# A minibinder for a DUF1833 domain-containing protein

The starting design was a 70-residue minibinder that rested its second and third helices on a DUF1833 domain-containing protein from Pseudomonadota. All structures and changes in binding were computed, not measured in the lab.

Target sequence: MSQSIQYQVEDGIASLLTGISGLNVYTTNRIGKRLFPYVTIQASISSQVLGNYSGVYDLSIEVNYSNTAVKISQEAFDQEYCEIFEAFYSESPTLASKIDAQISPPAVIYMAQITGQNPTIRTPARAWQRGLTIRVMASPVQSPEAAAHVAALQFNDHRNSQYIGAI

Starting binder sequence: MTLEELQKEVKELKKKGIKSEKDKDKLIKIFYEARKIRRENPNKSEYDKELQEIFDGVMYLSKEIEENDN

A model of the two together, with the target as the first chain:
């Protein structure tokens, strides 16, 4: 059974952080006691691109960095966060290519970009938190979905087809 | 279609907007041609930025269609 595209994207993004010494990285499948400093990575599917039969998903990934607020200033925490952010900032190669290199075929990353950053907050549990959102276009498999979508395009000339509903 | 042609087509659609069923058909064609190029060229560092621009445009226009149809 292949892993869901959500978990593959989470693992691919997590792999980009392995160069940061001492950082604990948690994804949906990396269960464990959360030890500071840590990042959580959680993907959710927003929709399929151009409708239900494309086989290509529009994902939103929340990357949230946490560290203790006991004896660590906000300024120091923000400097640590910058290392996390810089792991994802890339124009050449693109973020999509960096993530794609970390996942196994036949899954494919078509697009990825940082779409937002949150301000630093101090939690009731005496921790600093700051996060960013990454938007990802990905497909889980080379699959007959591409062939099925081509067939739906061919229906648009002659009768009611899923093409009209897919847009 | 070539990668260069797909870039041109998606840029033109972004300027014009999606106005007709022909525009929607063109967007779908751009999307599947770009997917084909991406999957046929798995070591695509030479085309990385161009494909990114095309897929960014597809995502943008797909959302525009969804908003306009509601």
């Amino acid at each position: 059974m292949s892993q869901s595209i959500q978990y593959q994207v989470e693992d691919g993004i997590a792999s980009l952080l392995t160069g940061i010494s001492g950082l604990n990285v948690y994804t949906t499948n990396r269960i464990g006691k959360r030890l500071f400093p840590y990042v959580t990575i959680q993907a959710s599917i927003s929709s399929q691109v151009l409708g239900n039969y494309s086989g290509v998903y529009d994902l939103s990934i929340e990357v949230n960095y946490s560290n203790t607020a006991v004896k660590i200033s906000q300024e120091a925490f923000d400097q640590e966060y910058c290392e996390i952010f810089e792991a994802f900032y890339s124009e050449s190669p693109t973020l999509a290519s960096k993530i794609d290199a970390q996942i196994s075929p036949p899954a494919v990353i078509y697009m990825a970009q940082i779409t937002g950053q949150n301000p630093t907050i101090r939690t009731p549990a005496r921790a600093w938190q700051r996060g960013l959102t990454i938007r990802v276009m990905a497909s889980p498999v080379q699959s007959p979905e591409a062939a099925a979508h081509v067939a739906a395009l061919q229906f648009n000339d002659h009768r009611n087809s899923q093409y009209i509903g897919a847009i | 279609m070539t990668l260069e042609e797909l870039q041109k087509e998606v840029k033109e659609l972004k300027k014009k907007g999606i106005k007709s069923e022909k525009d929607k058909d063109k967007l779908i064609k751009i999307f599947y041609e770009a997917r084909k190029i991406r999957r046929e060229n798995p070591n695509k560092s030479e085309y990385d930025k161009e494909l990114q621009e095309i897929f960014d445009g597809v995502m943008y226009l797909s959302k525009e269609i969804e908003e306009n149809d509601n």

Binder L27, F31, F55 and M59 covered a largely nonpolar patch that included target L50, V56, Y110, M111 and M137. Nearby, binder R38 formed a salt bridge with target D100, while binder D48 and Q52 lay against target T94. Each mutant was made from the parent, the best design up to that point, and compared with it.

## R38K

The predicted grip of the R38K mutant on the target tightened. Lysine, on helix 2, kept the salt bridge to target D100, gained contact with V108 and Y110, and hydrogen-bonded to the I109 backbone. Its slimmer tip may fit better beside this strand, although the binder also shifted and its D25 paired with target R159. R38K was carried forward.

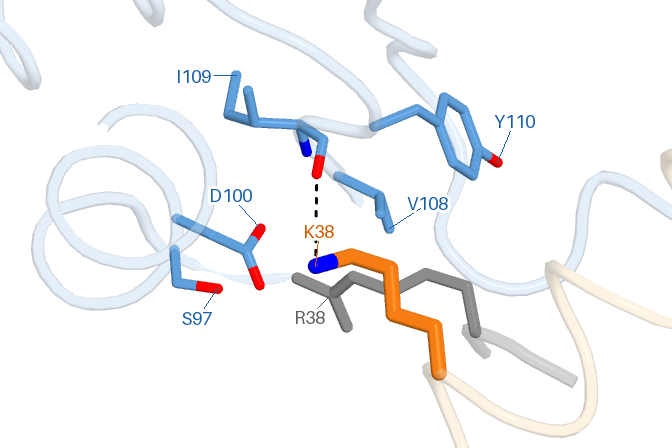
R38K near target D100, V108, I109 and Y110, with the old side chain gray, the new one orange and target residues blue. Here and below, any dashes link polar atoms that lie close in one sampled model; the text counts only contacts that most of the models share.

## F55L

The F55L mutant was predicted to be a far weaker binder than the parent. Phenylalanine, on helix 3, had rested against target Y110 and M137; with leucine, no reliable placement emerged. The smaller, branched side chain probably could not replace the ring's flat surface.

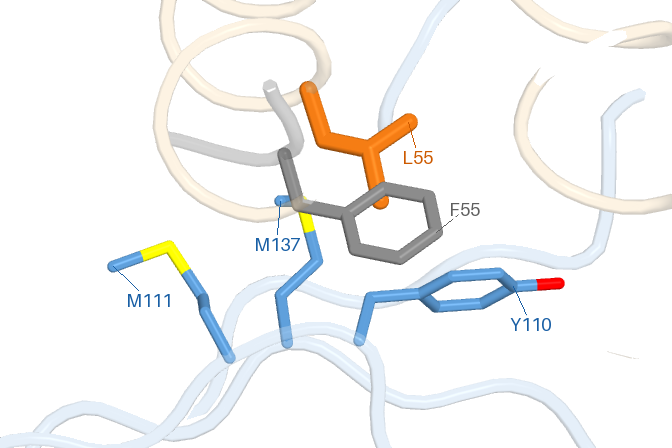
F55L beside target Y110, M111 and M137.

## Y32N/V58D

When Y32N/V58D was introduced, predicted binding declined sharply. Binder Y32 had touched target A148 and Y163, and binder V58 had touched target L50. The mutant had no dependable bound position. Losing a ring or putting a charge against leucine could each be responsible.

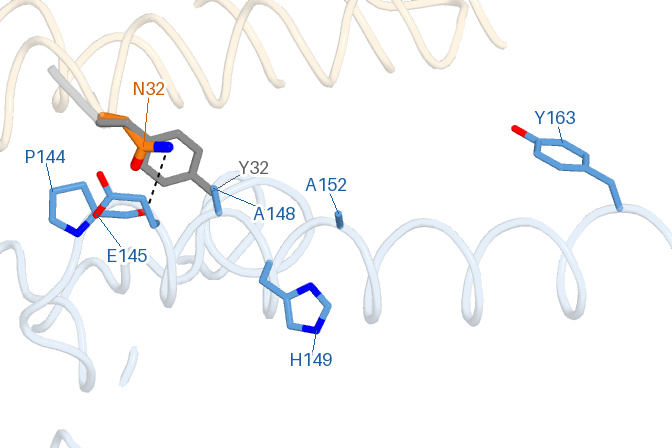
Y32N near target A148 and Y163.

## D25G/F31M

With D25G/F31M, the modelled hold on the target was looser. On helix 2, glycine lost the aspartate's hydrogen bond to target N156 and salt bridge to R159. Methionine still reached target L50 and M137 but missed V56 and Y110, which the ring had covered. Either loss could have mattered.

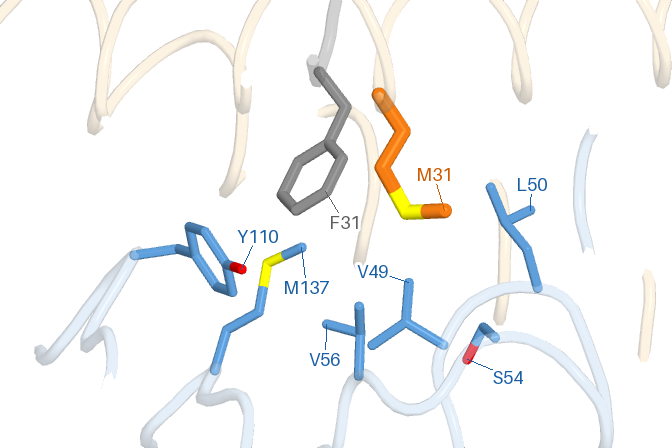
F31M among target L50, V56, Y110 and M137.

## Q52L/M59D

The predicted grip of Q52L/M59D loosened greatly, and the complex could not be modelled with confidence. On helix 3, Q52 had contacted target T94, M111 and the A112 backbone, while M59 lay among target D58, M111, R135 and M137. Burying a carboxylate beside another aspartate is likely to be costly, but this mutant alone could not separate the two mutations.

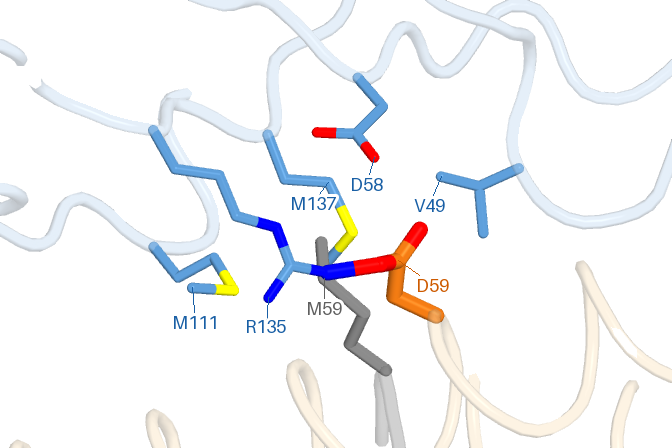
M59D among target D58, M111, R135 and M137.

## V58F

V58F was a weaker binder than the parent in the prediction. Valine had touched only target L50, whereas phenylalanine also reached V49 and M137. However, the binder shifted, and its L27 and F31 came away from target L50. The bulky ring seems to have made its contacts at their expense.

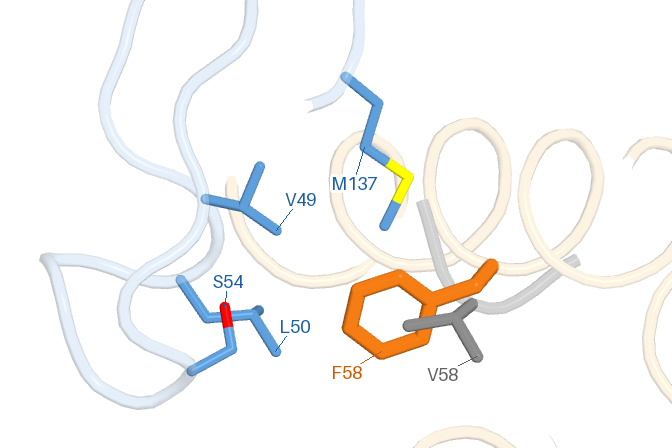
V58F beside target V49, L50 and M137.

## R39S

When R39S was introduced, predicted binding held about steady. The helix 2 arginine had only grazed target Q142, and serine made no lasting contact, so there was apparently little to lose in this arrangement. The salt bridge from binder D25 to target R159 also disappeared without evident cost. The parent was retained.

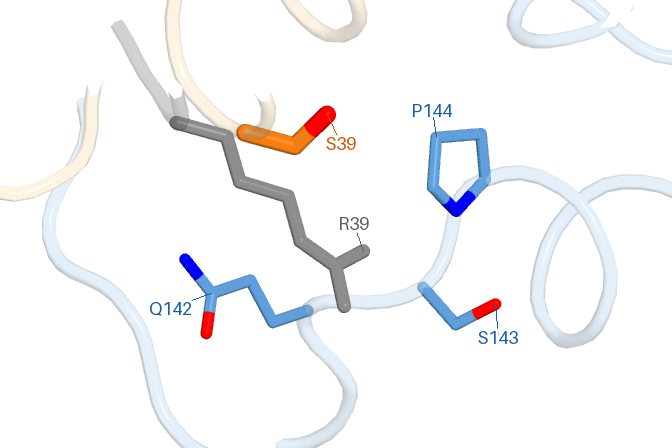
R39S near target Q142, S143 and P144.

## F55Y

F55Y made the modelled hold far looser, leaving no trustworthy bound position. Tyrosine adds just a hydroxyl to the ring that had lain against target Y110 and M137. Together with the leucine result, this suggested a snug site that needs an aromatic ring but cannot accommodate a polar tip.

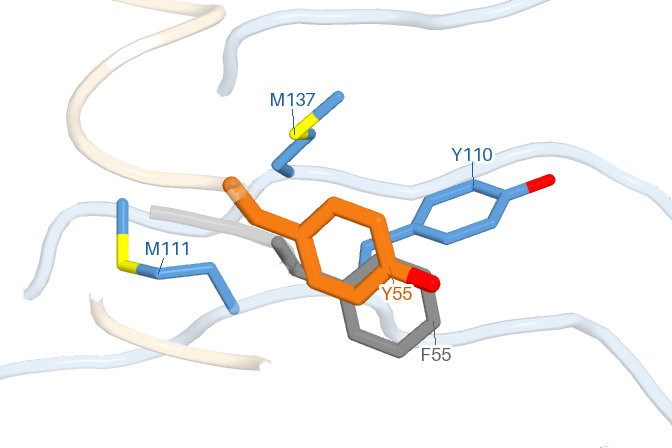
F55Y beside target Y110, M111 and M137.

## Q52L

The predicted grip of the Q52L single mutant loosened. Leucine stayed against target M111 and reached Q113, but lost the contact with T94 and the hydrogen bond to the A112 backbone. This partly polar spot may prefer a side chain that can both span it and hydrogen-bond. The decline was milder than for Q52L/M59D, implicating M59D in that larger drop.

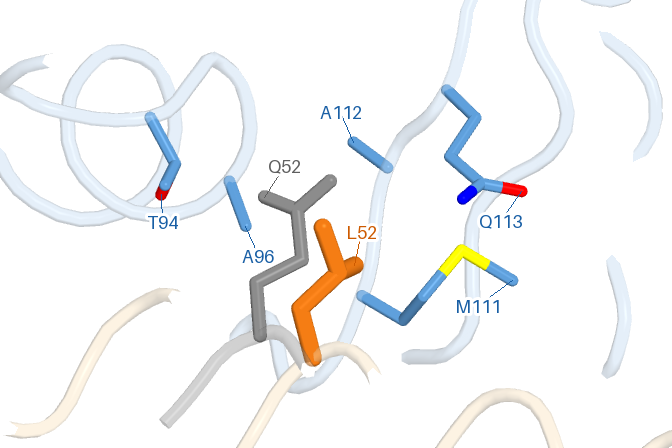
Q52L near target T94, M111, A112 and Q113.

## M59L

M59L was predicted to be a stronger binder than the parent. Leucine kept contact with target D58 and R135 and traded M111 and M137 for V49, while binder R35 gained a hydrogen bond to target Y110. Leucine is nonpolar, unlike aspartate, and less flexible than methionine, which may explain the preference. M59L was carried forward.

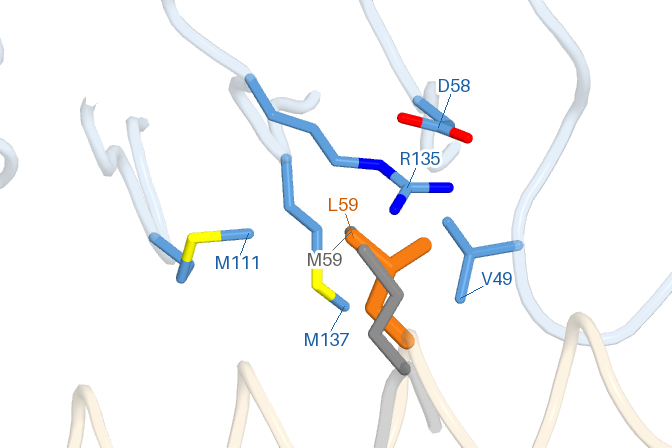
M59L among target V49, D58, M111, R135 and M137.

## R35D

When R35D was introduced, predicted binding improved. Aspartate, on helix 2, still lay against and hydrogen-bonded to target Y110, but gave up the arginine's bond to the V141 backbone. The binder shifted, and its R39 now engaged target V108, Y110 and the P106 backbone. The shorter, acidic side chain may have made room for that arginine and helped position it. This mutant became the parent.

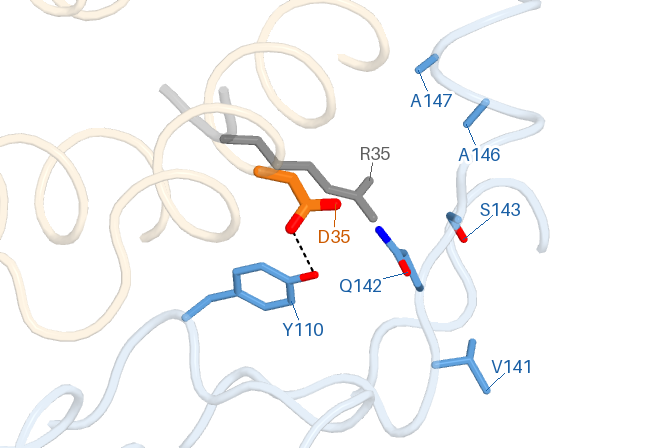
R35D near target Y110, V141 and Q142.

## K63D

K63D gave a tighter modelled hold. The helix 3 lysine had formed a salt bridge with target D58 while sitting close to the like-charged R135. Aspartate reversed this, pairing with R135 and sitting near D58. Since each had one attraction and one repulsion, charge alone did not explain the gain, though binder L59 also regained contact with target V49. K63D was kept.

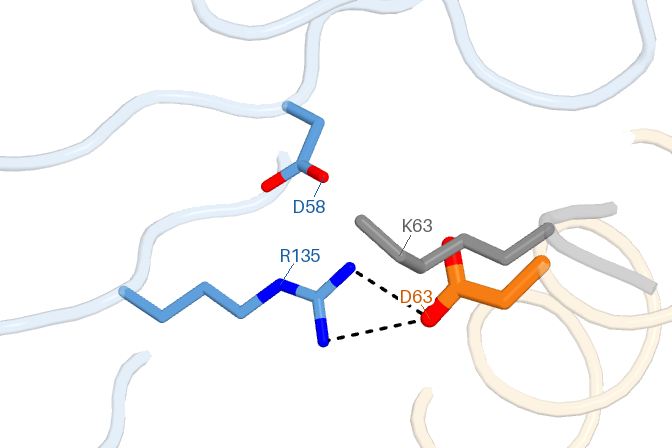
K63D beside target D58 and R135.

## Q52Y/E66K

The predicted grip of Q52Y/E66K tightened. Tyrosine preserved glutamine's contacts with target T94 and M111 and added a hydrogen bond to Q113, offering reach and polarity that leucine had lacked. Farther along helix 3, glutamate had merely brushed target S47 and Q48, whereas lysine hydrogen-bonded to S47 and the Q48 backbone. Either could have contributed, and both were carried forward.

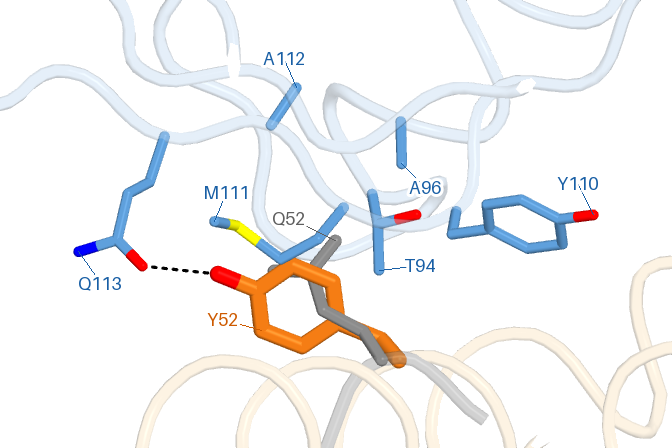
Q52Y near target T94, M111 and Q113.

## D56E

D56E was essentially no different from the parent in predicted binding. Both acidic side chains only skimmed target M111 and Q113 from helix 3, so the extra methylene apparently bought nothing. The mutation was not kept.

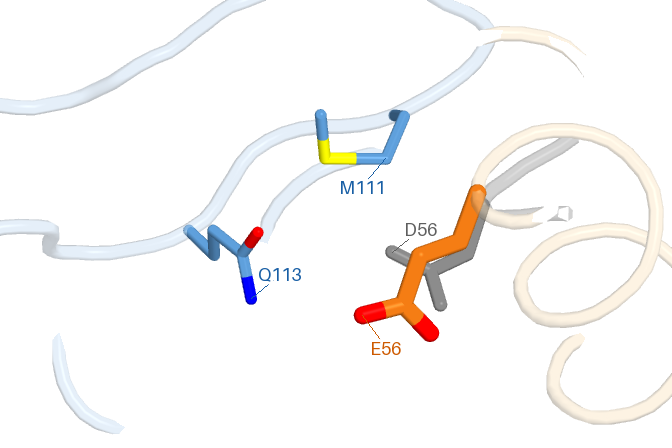
D56E near target M111 and Q113.

## E53D

When E53D was introduced, predicted binding stayed about level. Neither side chain at this helix 3 position made sustained contact with the target, which probably made its length unimportant. The parent stayed unchanged.

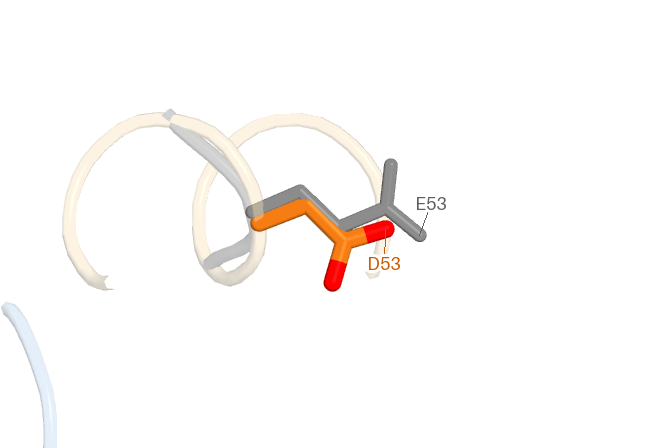
E53D, with no target residue close enough to be drawn.

## D48N/K66M

With D48N/K66M, the modelled hold was far looser. Binder D48 had hydrogen-bonded to both the side chain and backbone of target T94, but asparagine contacted S97 instead. Methionine could not reproduce lysine's bonds to target S47 and Q48. Polar anchors at both ends of the helix 3 contact were thus disturbed together, and their separate costs remained unknown.

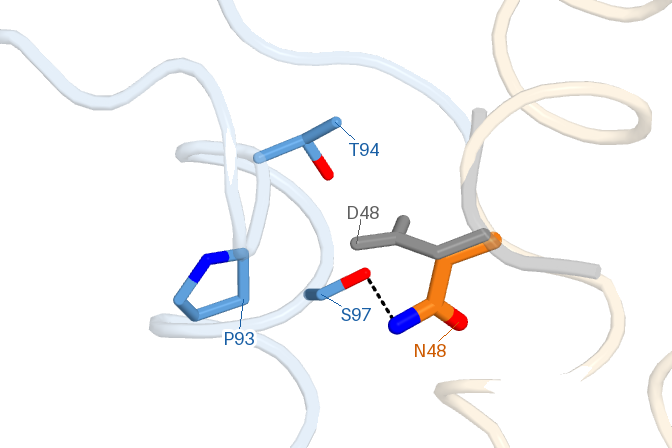
D48N near target P93, T94 and S97.

## S45P/D56K

The predicted grip of S45P/D56K tightened. Neither serine nor proline at binder position 45 held a contact with the target, though proline might stiffen the start of helix 3. Lysine settled against target M111, which aspartate and glutamate had only skimmed, plausibly using its longer hydrocarbon stem. On helix 2, binder D25 gained contacts with target H149 and L153, and binder I28 with target A146. Both mutations were kept, with neither tested alone.

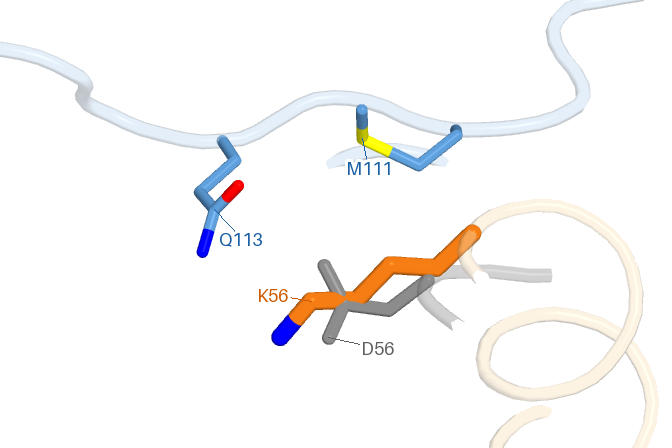
D56K near target M111 and Q113.

## The final design

The best design carried R35D/R38K/S45P/Q52Y/D56K/M59L/K63D/E66K. It was predicted to bind far better than the starting design, with a confidently modelled interface.

Final binder sequence: MTLEELQKEVKELKKKGIKSEKDKDKLIKIFYEADKIKRENPNKPEYDKELYEIFKGVLYLSDEIKENDN

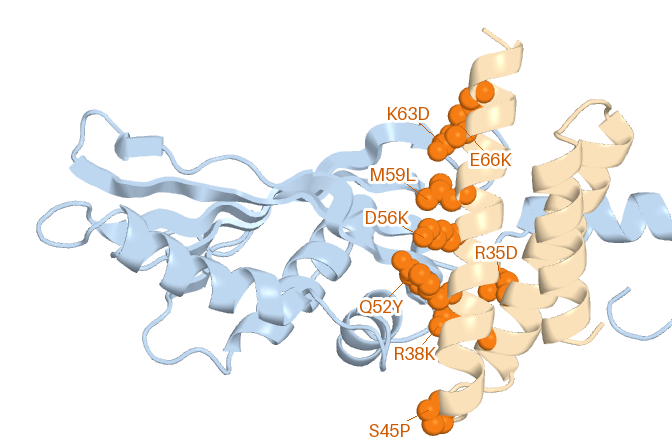
The final complex, with the target pale blue, the binder pale orange and side chains that differ from the start shown as orange spheres.

## What this target wants from a binder

The predictions favored a closely fitted nonpolar core over target V49, L50, Y110, M111 and M137. Binder position 55 needed phenylalanine over leucine or tyrosine, position 59 did best with leucine, and position 58 preferred valine to a bulky ring. Binder F31 and Y32 appeared worth keeping, though they were only replaced in double mutants.

Around that core, the predictions favored binder K38 against target D100, D35 and R39 around target Y110, and D63 against target R135. With less certainty, because they came from paired mutations, they also favored binder D48 and Y52 at target T94, K56 on target M111, and K66 at target S47 and Q48. Binder position 53 tolerated either acidic residue.

The changes to avoid, on these predictions, were replacing binder F55, crowding position 58, putting an acid into the core, using leucine at position 52, and removing the hydrogen-bonding anchors at positions 48 and 66 together.